# Fitting a minibinder to an LprI-like domain, one side chain at a time

The surface covered by this binder was mostly helical, with exposed hydrophobic side chains scattered among acidic and basic ones, and it included a stretch near the target's N-terminus. The target was a lysozyme inhibitor LprI-like N-terminal domain-containing protein from Roseobacteraceae.

Target sequence: MLMRWLGGKMDVSRVKRTVLPFDKRTKKIRMVGLACLAAPALLLADPARAACSDAATTVEMRECRGEEYEAADAELNAVYGQLKAAASDDVMAQVRTAQRAWIPFRDAACLAEAAPYEGGSIQPLIHVSCLTRLTQRRSEDLRALLPN

The binder was a 69-residue miniprotein with three helices. Its third helix lay along the body of the target, while its first met the N-terminal stretch.

Starting binder sequence: NNYRDEDEYYRELERTAREFLEDLEETGQEDEARYVRSVLEAIERVPSPNIKRWLFLSLMQWYMLFFDQ

Co-folded model of the target and the binder:
Amino acid sequence: MLMRWLGGKMDVSRVKRTVLPFDKRTKKIRMVGLACLAAPALLLADPARAACSDAATTVEMRECRGEEYEAADAELNAVYGQLKAAASDDVMAQVRTAQRAWIPFRDAACLAEAAPYEGGSIQPLIHVSCLTRLTQRRSEDLRALLPN
Amino acid sequence: NNYRDEDEYYRELERTAREFLEDLEETGQEDEARYVRSVLEAIERVPSPNIKRWLFLSLMQWYMLFFDQ
Repeated sequence: MLMRWLGGKMDVSRVKRTVLPFDKRTKKIRMVGLACLAAPALLLADPARAACSDAATTVEMRECRGEEYEAADAELNAVYGQLKAAASDDVMAQVRTAQRAWIPFRDAACLAEAAPYEGGSIQPLIHVSCLTRLTQRRSEDLRALLPN
Repeated sequence: NNYRDEDEYYRELERTAREFLEDLEETGQEDEARYVRSVLEAIERVPSPNIKRWLFLSLMQWYMLFFDQ
């Protein structure tokens, strides 16, 4: 069953093409982010925060808050990658299981937090702020699992 | 880049997600299928394109964990 499901109709390379090619900026950020996460984290910490302090319009604020989420997501991916490299196979199997449960939780929690603002221009800001907050907390929790 | 605009991109993501849902239903993965159905329903219901985008990205990240062996 698991092998049939994994080898089912879904094409992993098609999913990667769908997600990756549309966002040329994300592709560049991912390459830079991967290179920077190991060494110059300080170089990535300021641009999104600085832009949000300087955002003059609602459109600029939404874009900046989205970039903050993308940075939080990249950090979570980096910590997950550090765990894959350093943790035992048993720990990593448990982490993968936990992450598969955690993503649906984050989705539901942030939709619920944003639900009172449906139809209003603030709703996407509440939603993305929730995504960022929960993702940053998740990175802290996973980072605590790394060996000393 | 095979996509001409953002609307084409999200239509392709939705089609991909529905194919994944079909696979889950055919293999008896009911808890997973319920989650994917709930995400697709939320995407249809929410008016914000930004929220739709983040829900699709979350679903794709969740899907990719199935192949992270």

Nothing here was measured in the lab; all structures and binding effects were computational predictions. A script chose each change and applied it to the parent sequence, meaning the best design up to that point.

## E32K

E32K was evaluated for its effect on binding, and the prediction was strongly unfavorable. Binder Glu32, in the second helix, had no consistent partner on the target, yet with lysine there the complex could not be modelled reliably. Reversing the charge near target Arg100 may have introduced repulsion, though no contact established that. The starting design remained the parent sequence.

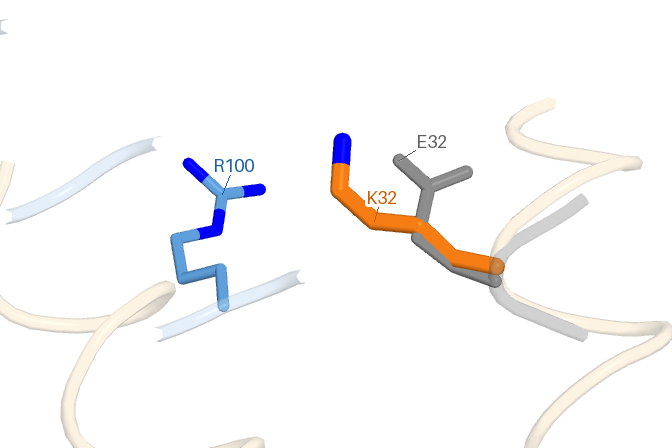
E32K laid onto the earlier design's pose near target Arg100, with the old side chain in gray, the new one in orange and the target residue in blue. Dashes in these pictures mark polar contacts in a single prediction; the text goes by what most predictions agree on, which may be fewer bonds.

## Y35F

The Y35F change compromised predicted affinity for the target. Binder Tyr35, also in the second helix, rested against target Pro104 and hydrogen-bonded to Asp107. Phenylalanine kept the proline contact but lacked the hydroxyl for that bond, which probably explained the decline. Elsewhere, binder Glu32 gained a salt bridge to target Arg100, while binder Glu12 lost one to target Arg14. Tyrosine stayed.

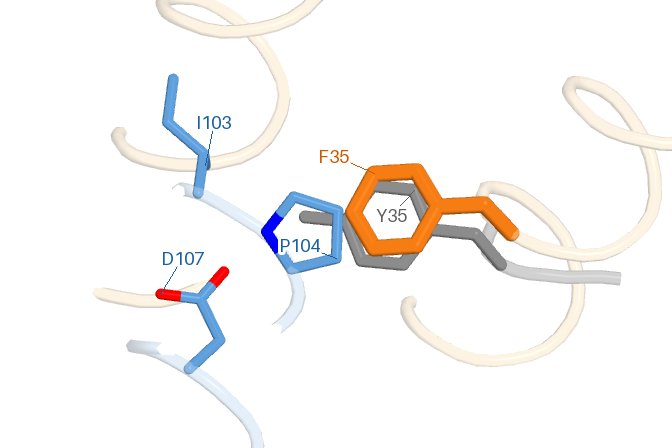
Y35F with target Ile103, Pro104 and Asp107.

## Q61R

Following Q61R, the modelled complex showed improved binding. Binder Gln61, in the third helix, had hydrogen-bonded to target Asp73. Arginine formed salt bridges with the target's Asp73 and Asp23, and lay against its Val19 and Asn77. A long, positively charged side chain appeared to suit this acidic spot, and the change was carried forward.

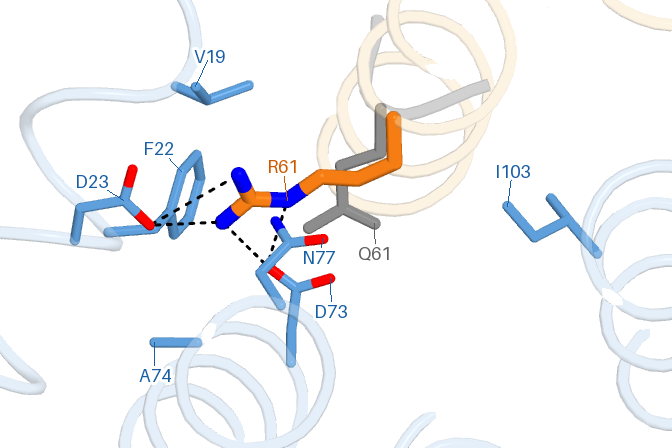
Q61R among target Val19, Asp23, Asp73 and Asn77.

## V39M

For the V39M design, expected binding was on par with the parent sequence's. Binder Val39, in the second helix, made no lasting contact with the target, and the longer methionine only grazed target Asp107. A carboxylate offers little to a nonpolar side chain. The change was not kept.

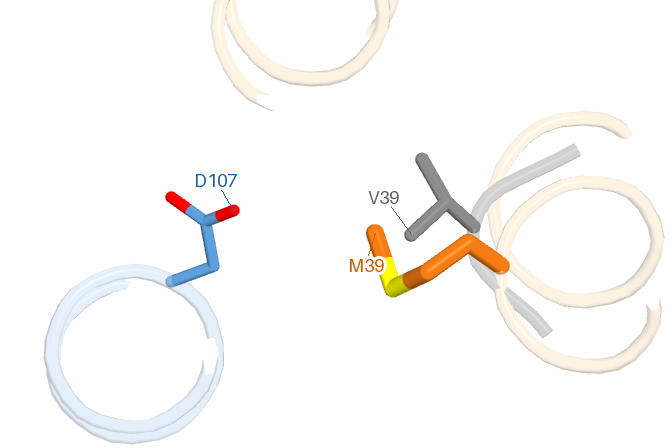
V39M beside target Asp107.

## L57Q

The L57Q design was predicted to bind about as well as the parent sequence. Binder Leu57, in the third helix, only brushed target Val19, so there seemed little to lose. Glutamine found no regular partner, although binder Phe67 picked up a contact with target Met3. Leucine was retained.

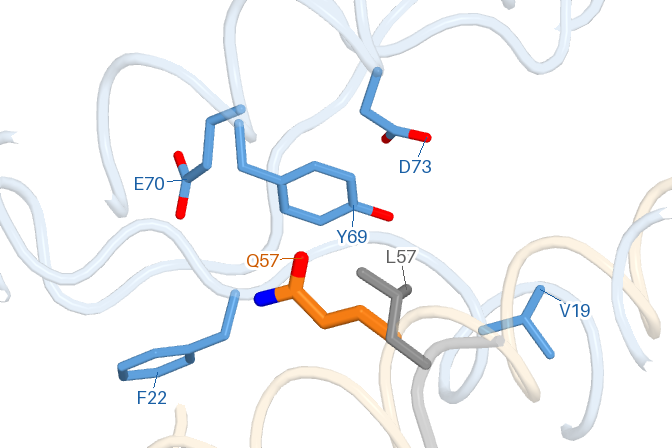
L57Q with target Val19, Phe22, Tyr69, Glu70 and Asp73.

## F67M

When F67M was assessed for binding, the computed verdict was neutral. In the binder's C-terminal loop, Phe67 touched target Val12, whereas methionine settled against target Trp5. One hydrophobic contact apparently stood in for another. Binder Trp54 also traded target Gly66 and Glu70 for Pro124. The parent sequence stood.

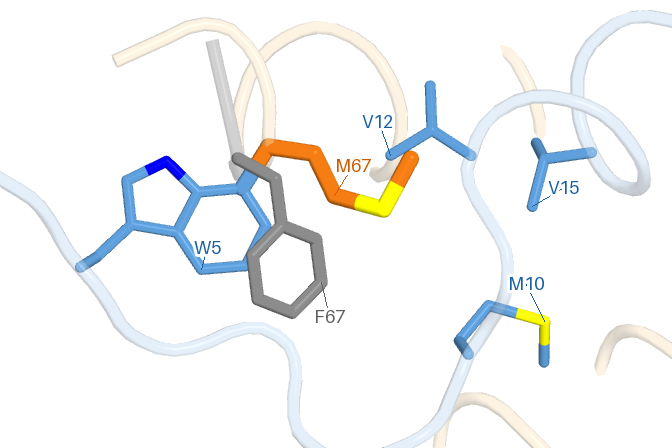
F67M near target Trp5, Met10, Val12 and Val15.

## W62Y

The W62Y change boosted predicted affinity. Binder Trp62, in the third helix, lay across target Arg100, Ile103 and Pro104 and hydrogen-bonded to the Arg100 backbone. Tyrosine covered the same residues without that bond. Meanwhile, binder Leu57 reached target Tyr69, and binder Trp54 exchanged target Glu70 for Pro124. The smaller aromatic ring may have let the helix seat more comfortably. W62Y joined Q61R in the parent sequence.

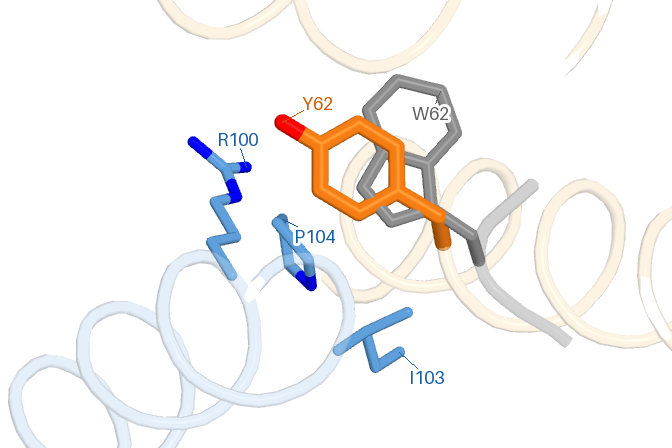
W62Y with target Arg100, Ile103 and Pro104.

## D68Y

After D68Y, the complex showed essentially unchanged binding in the prediction. Binder Asp68, in the C-terminal loop, had a hydrogen bond to target Tyr80 and a salt bridge to Lys84, while tyrosine merely skimmed that lysine. Polar contacts near a chain end often contribute little because water competes for them, which may have applied here. Aspartate stayed.

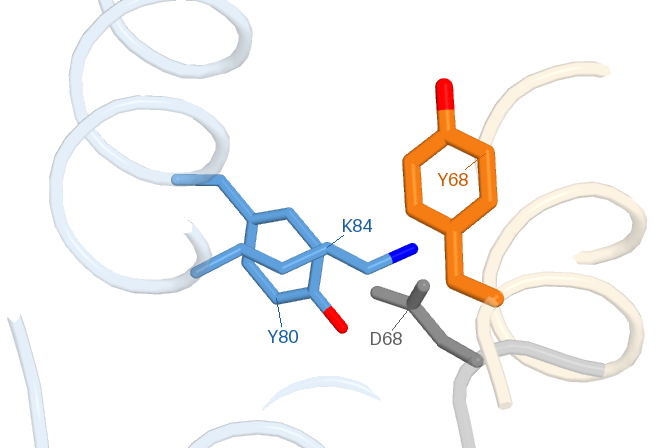
D68Y beside target Tyr80 and Lys84.

## Y9H

With Y9H, binding was expected to be comparable to the parent sequence's. Binder Tyr9, in the first helix, leaned on target Thr18, which histidine scarcely reached. The binder also shifted, and its Asp23 lost contact with target Trp5. This part of the interface seemed to tolerate some rearrangement, but the change was not adopted.

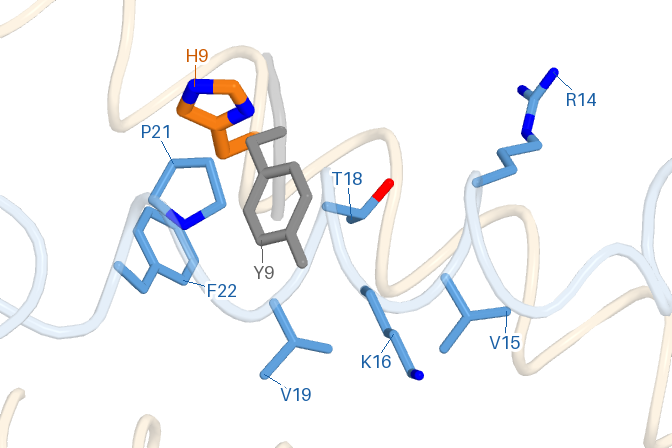
Y9H along the target stretch containing Arg14, Thr18, Pro21 and Phe22.

## R61Q

The R61Q design was predicted to bind the target far worse. In the parent sequence, binder Arg61 made a salt bridge to target Asp73 and a hydrogen bond to Asn77. Glutamine hydrogen-bonded to target Asp73 and Arg106, but the binder moved, separating its Leu57 from target Asp73 and breaking the bond between its Asp68 and target Tyr80. Neutral hydrogen bonds seemed a poor substitute for the charge pair, and arginine was retained.

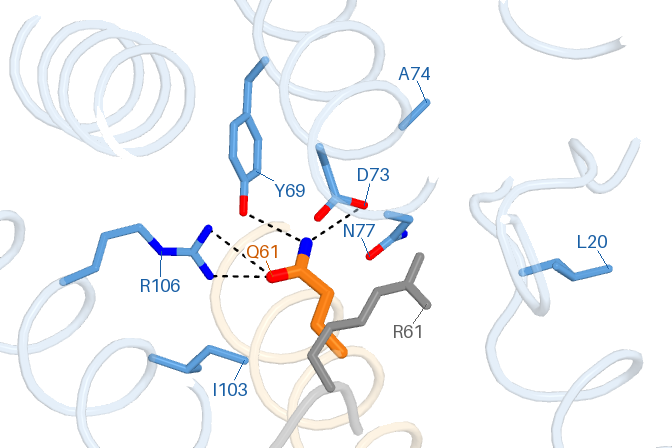
R61Q with target Tyr69, Asp73, Asn77 and Arg106.

## R61I

R61I was evaluated next, and the predicted effect on binding was strongly unfavorable. With isoleucine in this third-helix position, no dependable placement of the binder emerged. A short, branched hydrocarbon cannot reproduce arginine's bonds to target Asp73 and Asn77, and might have left those polar groups covered but unpaired. The change was discarded.

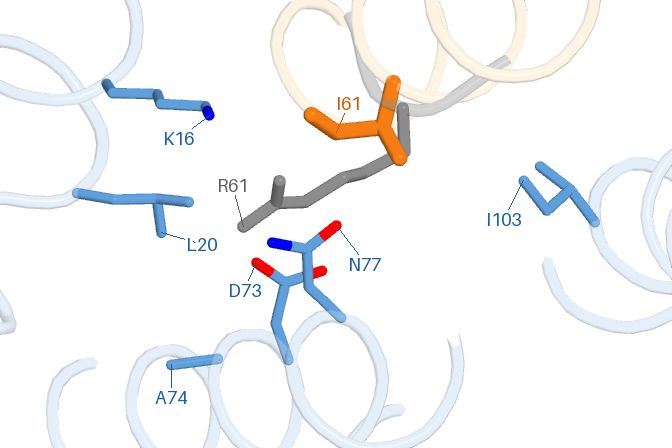
R61I laid onto the earlier design's pose, near target Asp73, Asn77 and Ile103.

## W54M

The W54M change lowered computed affinity. Binder Trp54, early in the third helix, spread over target Gly66, Tyr69, Pro124, His127, Val128 and Leu131. Of these, methionine reached only Tyr69, Val128 and Leu131. Nearby, binder Asn50 lost its hydrogen bond to target Arg62, and binder Ile51 left target Gln123. This broad, largely hydrophobic patch probably needed more bulk than methionine supplied, so tryptophan stayed.

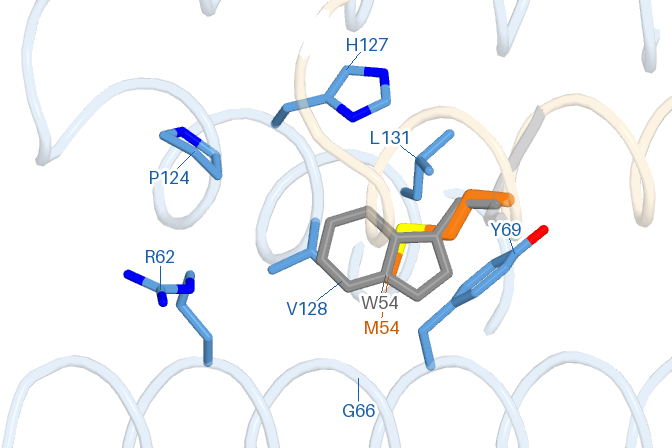
W54M among target Gly66, Tyr69, Pro124, His127, Val128 and Leu131.

## F67R

Following F67R, modelled binding was about the same. Binder Phe67 touched target Leu6 in this comparison, and arginine lay against target Trp5 and Val12 instead, while binder Asp68 let go of target Tyr80. Together with the methionine result, this suggested that the loop position accepted long side chains of quite different chemistry. Phenylalanine remained.

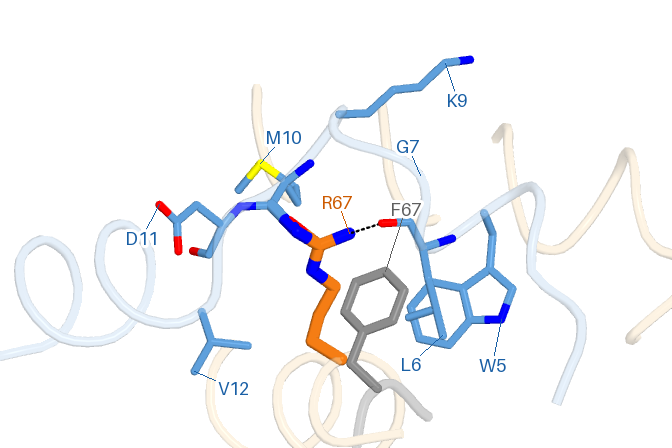
F67R near target Trp5, Leu6, Met10 and Val12.

## Y62K

For the Y62K design, expected binding was much weaker than the parent sequence's. Binder Tyr62 had covered target Arg100, Ile103 and Pro104, but with lysine the arrangement of the two proteins was too uncertain to read contacts from. Losing the flat ring was a plausible cause, perhaps compounded by a positive charge beside target Arg100. The change was dropped.

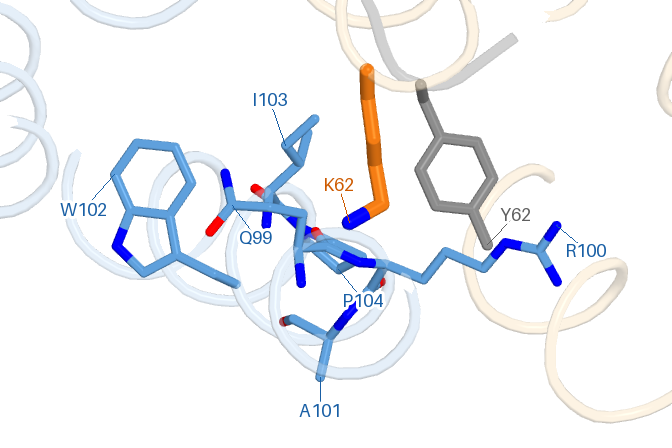
Y62K laid onto the earlier design's pose, with target Gln99 through Pro104.

## R61V

The R61V design bound the target far worse in the prediction. Like isoleucine, valine left the binder without a well-defined position on the target. It could offer neither a charge to target Asp73 nor a side-chain hydrogen bond to Asn77, and its branching close to the backbone may also have destabilized the third helix. Arginine was kept.

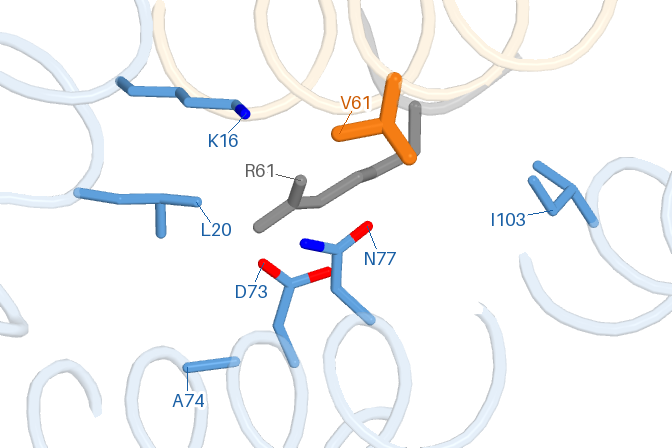
R61V laid onto the earlier design's pose, near target Asp73, Ala74 and Asn77.

## Y62Q

When Y62Q was assessed, the computed effect on binding was strongly unfavorable. No trustworthy complex emerged once glutamine replaced the binder's ring over target Arg100, Ile103 and Pro104. Because glutamine is neutral, repulsion could not explain both this result and that of lysine. The missing aromatic surface was the likelier common cause, and tyrosine stayed.

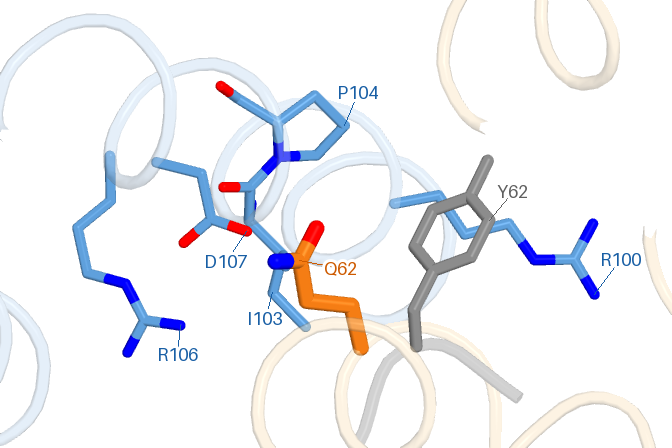
Y62Q laid onto the earlier design's pose, with target Arg100, Ile103, Pro104, Arg106 and Asp107.

## E19Y

The E19Y change left predicted affinity roughly intact. Binder Glu19, in the first helix, had no persistent target contact in this comparison, and tyrosine made only glancing contact with target Lys9 and Met10. The binder shifted, bringing its Thr16 onto target Val15 and taking its Asp68 off target Tyr80. These small exchanges may have cancelled out, and the change was not carried forward.

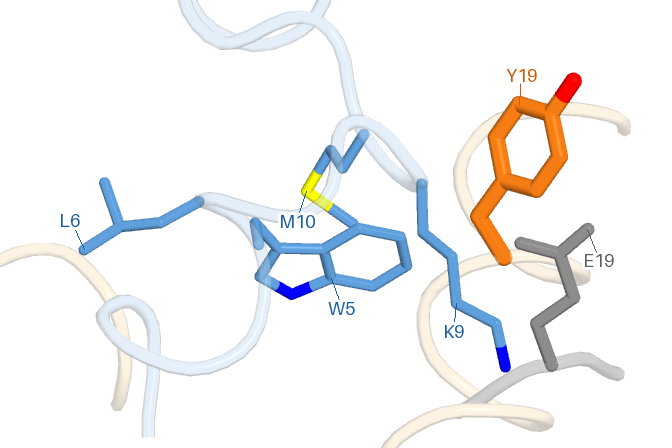
E19Y near target Trp5, Leu6, Lys9 and Met10.

## N50E

Following N50E, the complex showed improved predicted binding. Binder Asn50, at the start of the third helix, had hydrogen-bonded to target Arg62. Glutamate turned that into a salt bridge and also touched target Pro124. As the binder repositioned, its Trp54 traded target Pro124 for Glu70, its Leu57 left target Tyr69, and its Arg61 lay less closely against target Asp73. The new charge pair probably drove the gain, and N50E was kept.

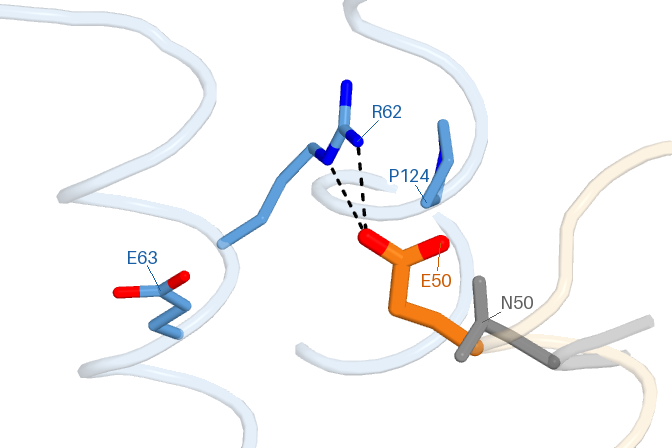
N50E with target Arg62, Glu63 and Pro124.

## The resulting design: N50E/Q61R/W62Y

The best design overall carried N50E/Q61R/W62Y, all in the third helix. It was predicted to bind far better than the starting design, and its interface was modelled with confidence.

Final binder sequence: NNYRDEDEYYRELERTAREFLEDLEETGQEDEARYVRSVLEAIERVPSPEIKRWLFLSLMRYYMLFFDQ

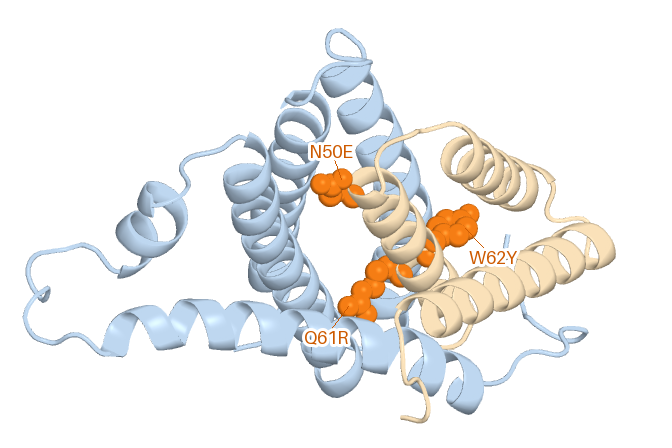
The whole final complex, with the target in pale blue, the binder in pale orange and the N50E/Q61R/W62Y side chains as orange spheres.

## What this target wants from a binder

The predictions favored an interface carried by the binder's third helix, with charges matched to their local partners. Position 61 did best with arginine, which in the final model paired with target Asp23 and Asp73 and hydrogen-bonded to Asn77. Position 50 preferred glutamate to asparagine opposite target Arg62. In both cases, a neutral amide already hydrogen-bonded to a charged target residue gave way to a salt bridge. Binder Arg53 paired with target Glu70, and binder Ser58 bonded to target Arg106 and Asp107, though neither position was varied.

Aromatic rings were the other preference. Tryptophan at binder position 54 outperformed methionine on the patch around target Tyr69, Val128 and Leu131. At position 62, tyrosine did best over target Ile103 and Pro104, with tryptophan next. From the second helix, binder Tyr35 was favored over phenylalanine, apparently for its hydrogen bond to target Asp107.

The changes to avoid, by these predictions, were glutamine or branched hydrophobic residues at binder position 61, lysine or glutamine at 62, and lysine at 32, even though that position had no steady contact at the start. The substitutions tried at binder positions 9, 19, 39, 57, 67 and 68 made little difference. Overall, the models favored keeping rings at 35, 54 and 62, together with a negative charge at 50 and a long, positive side chain at 61.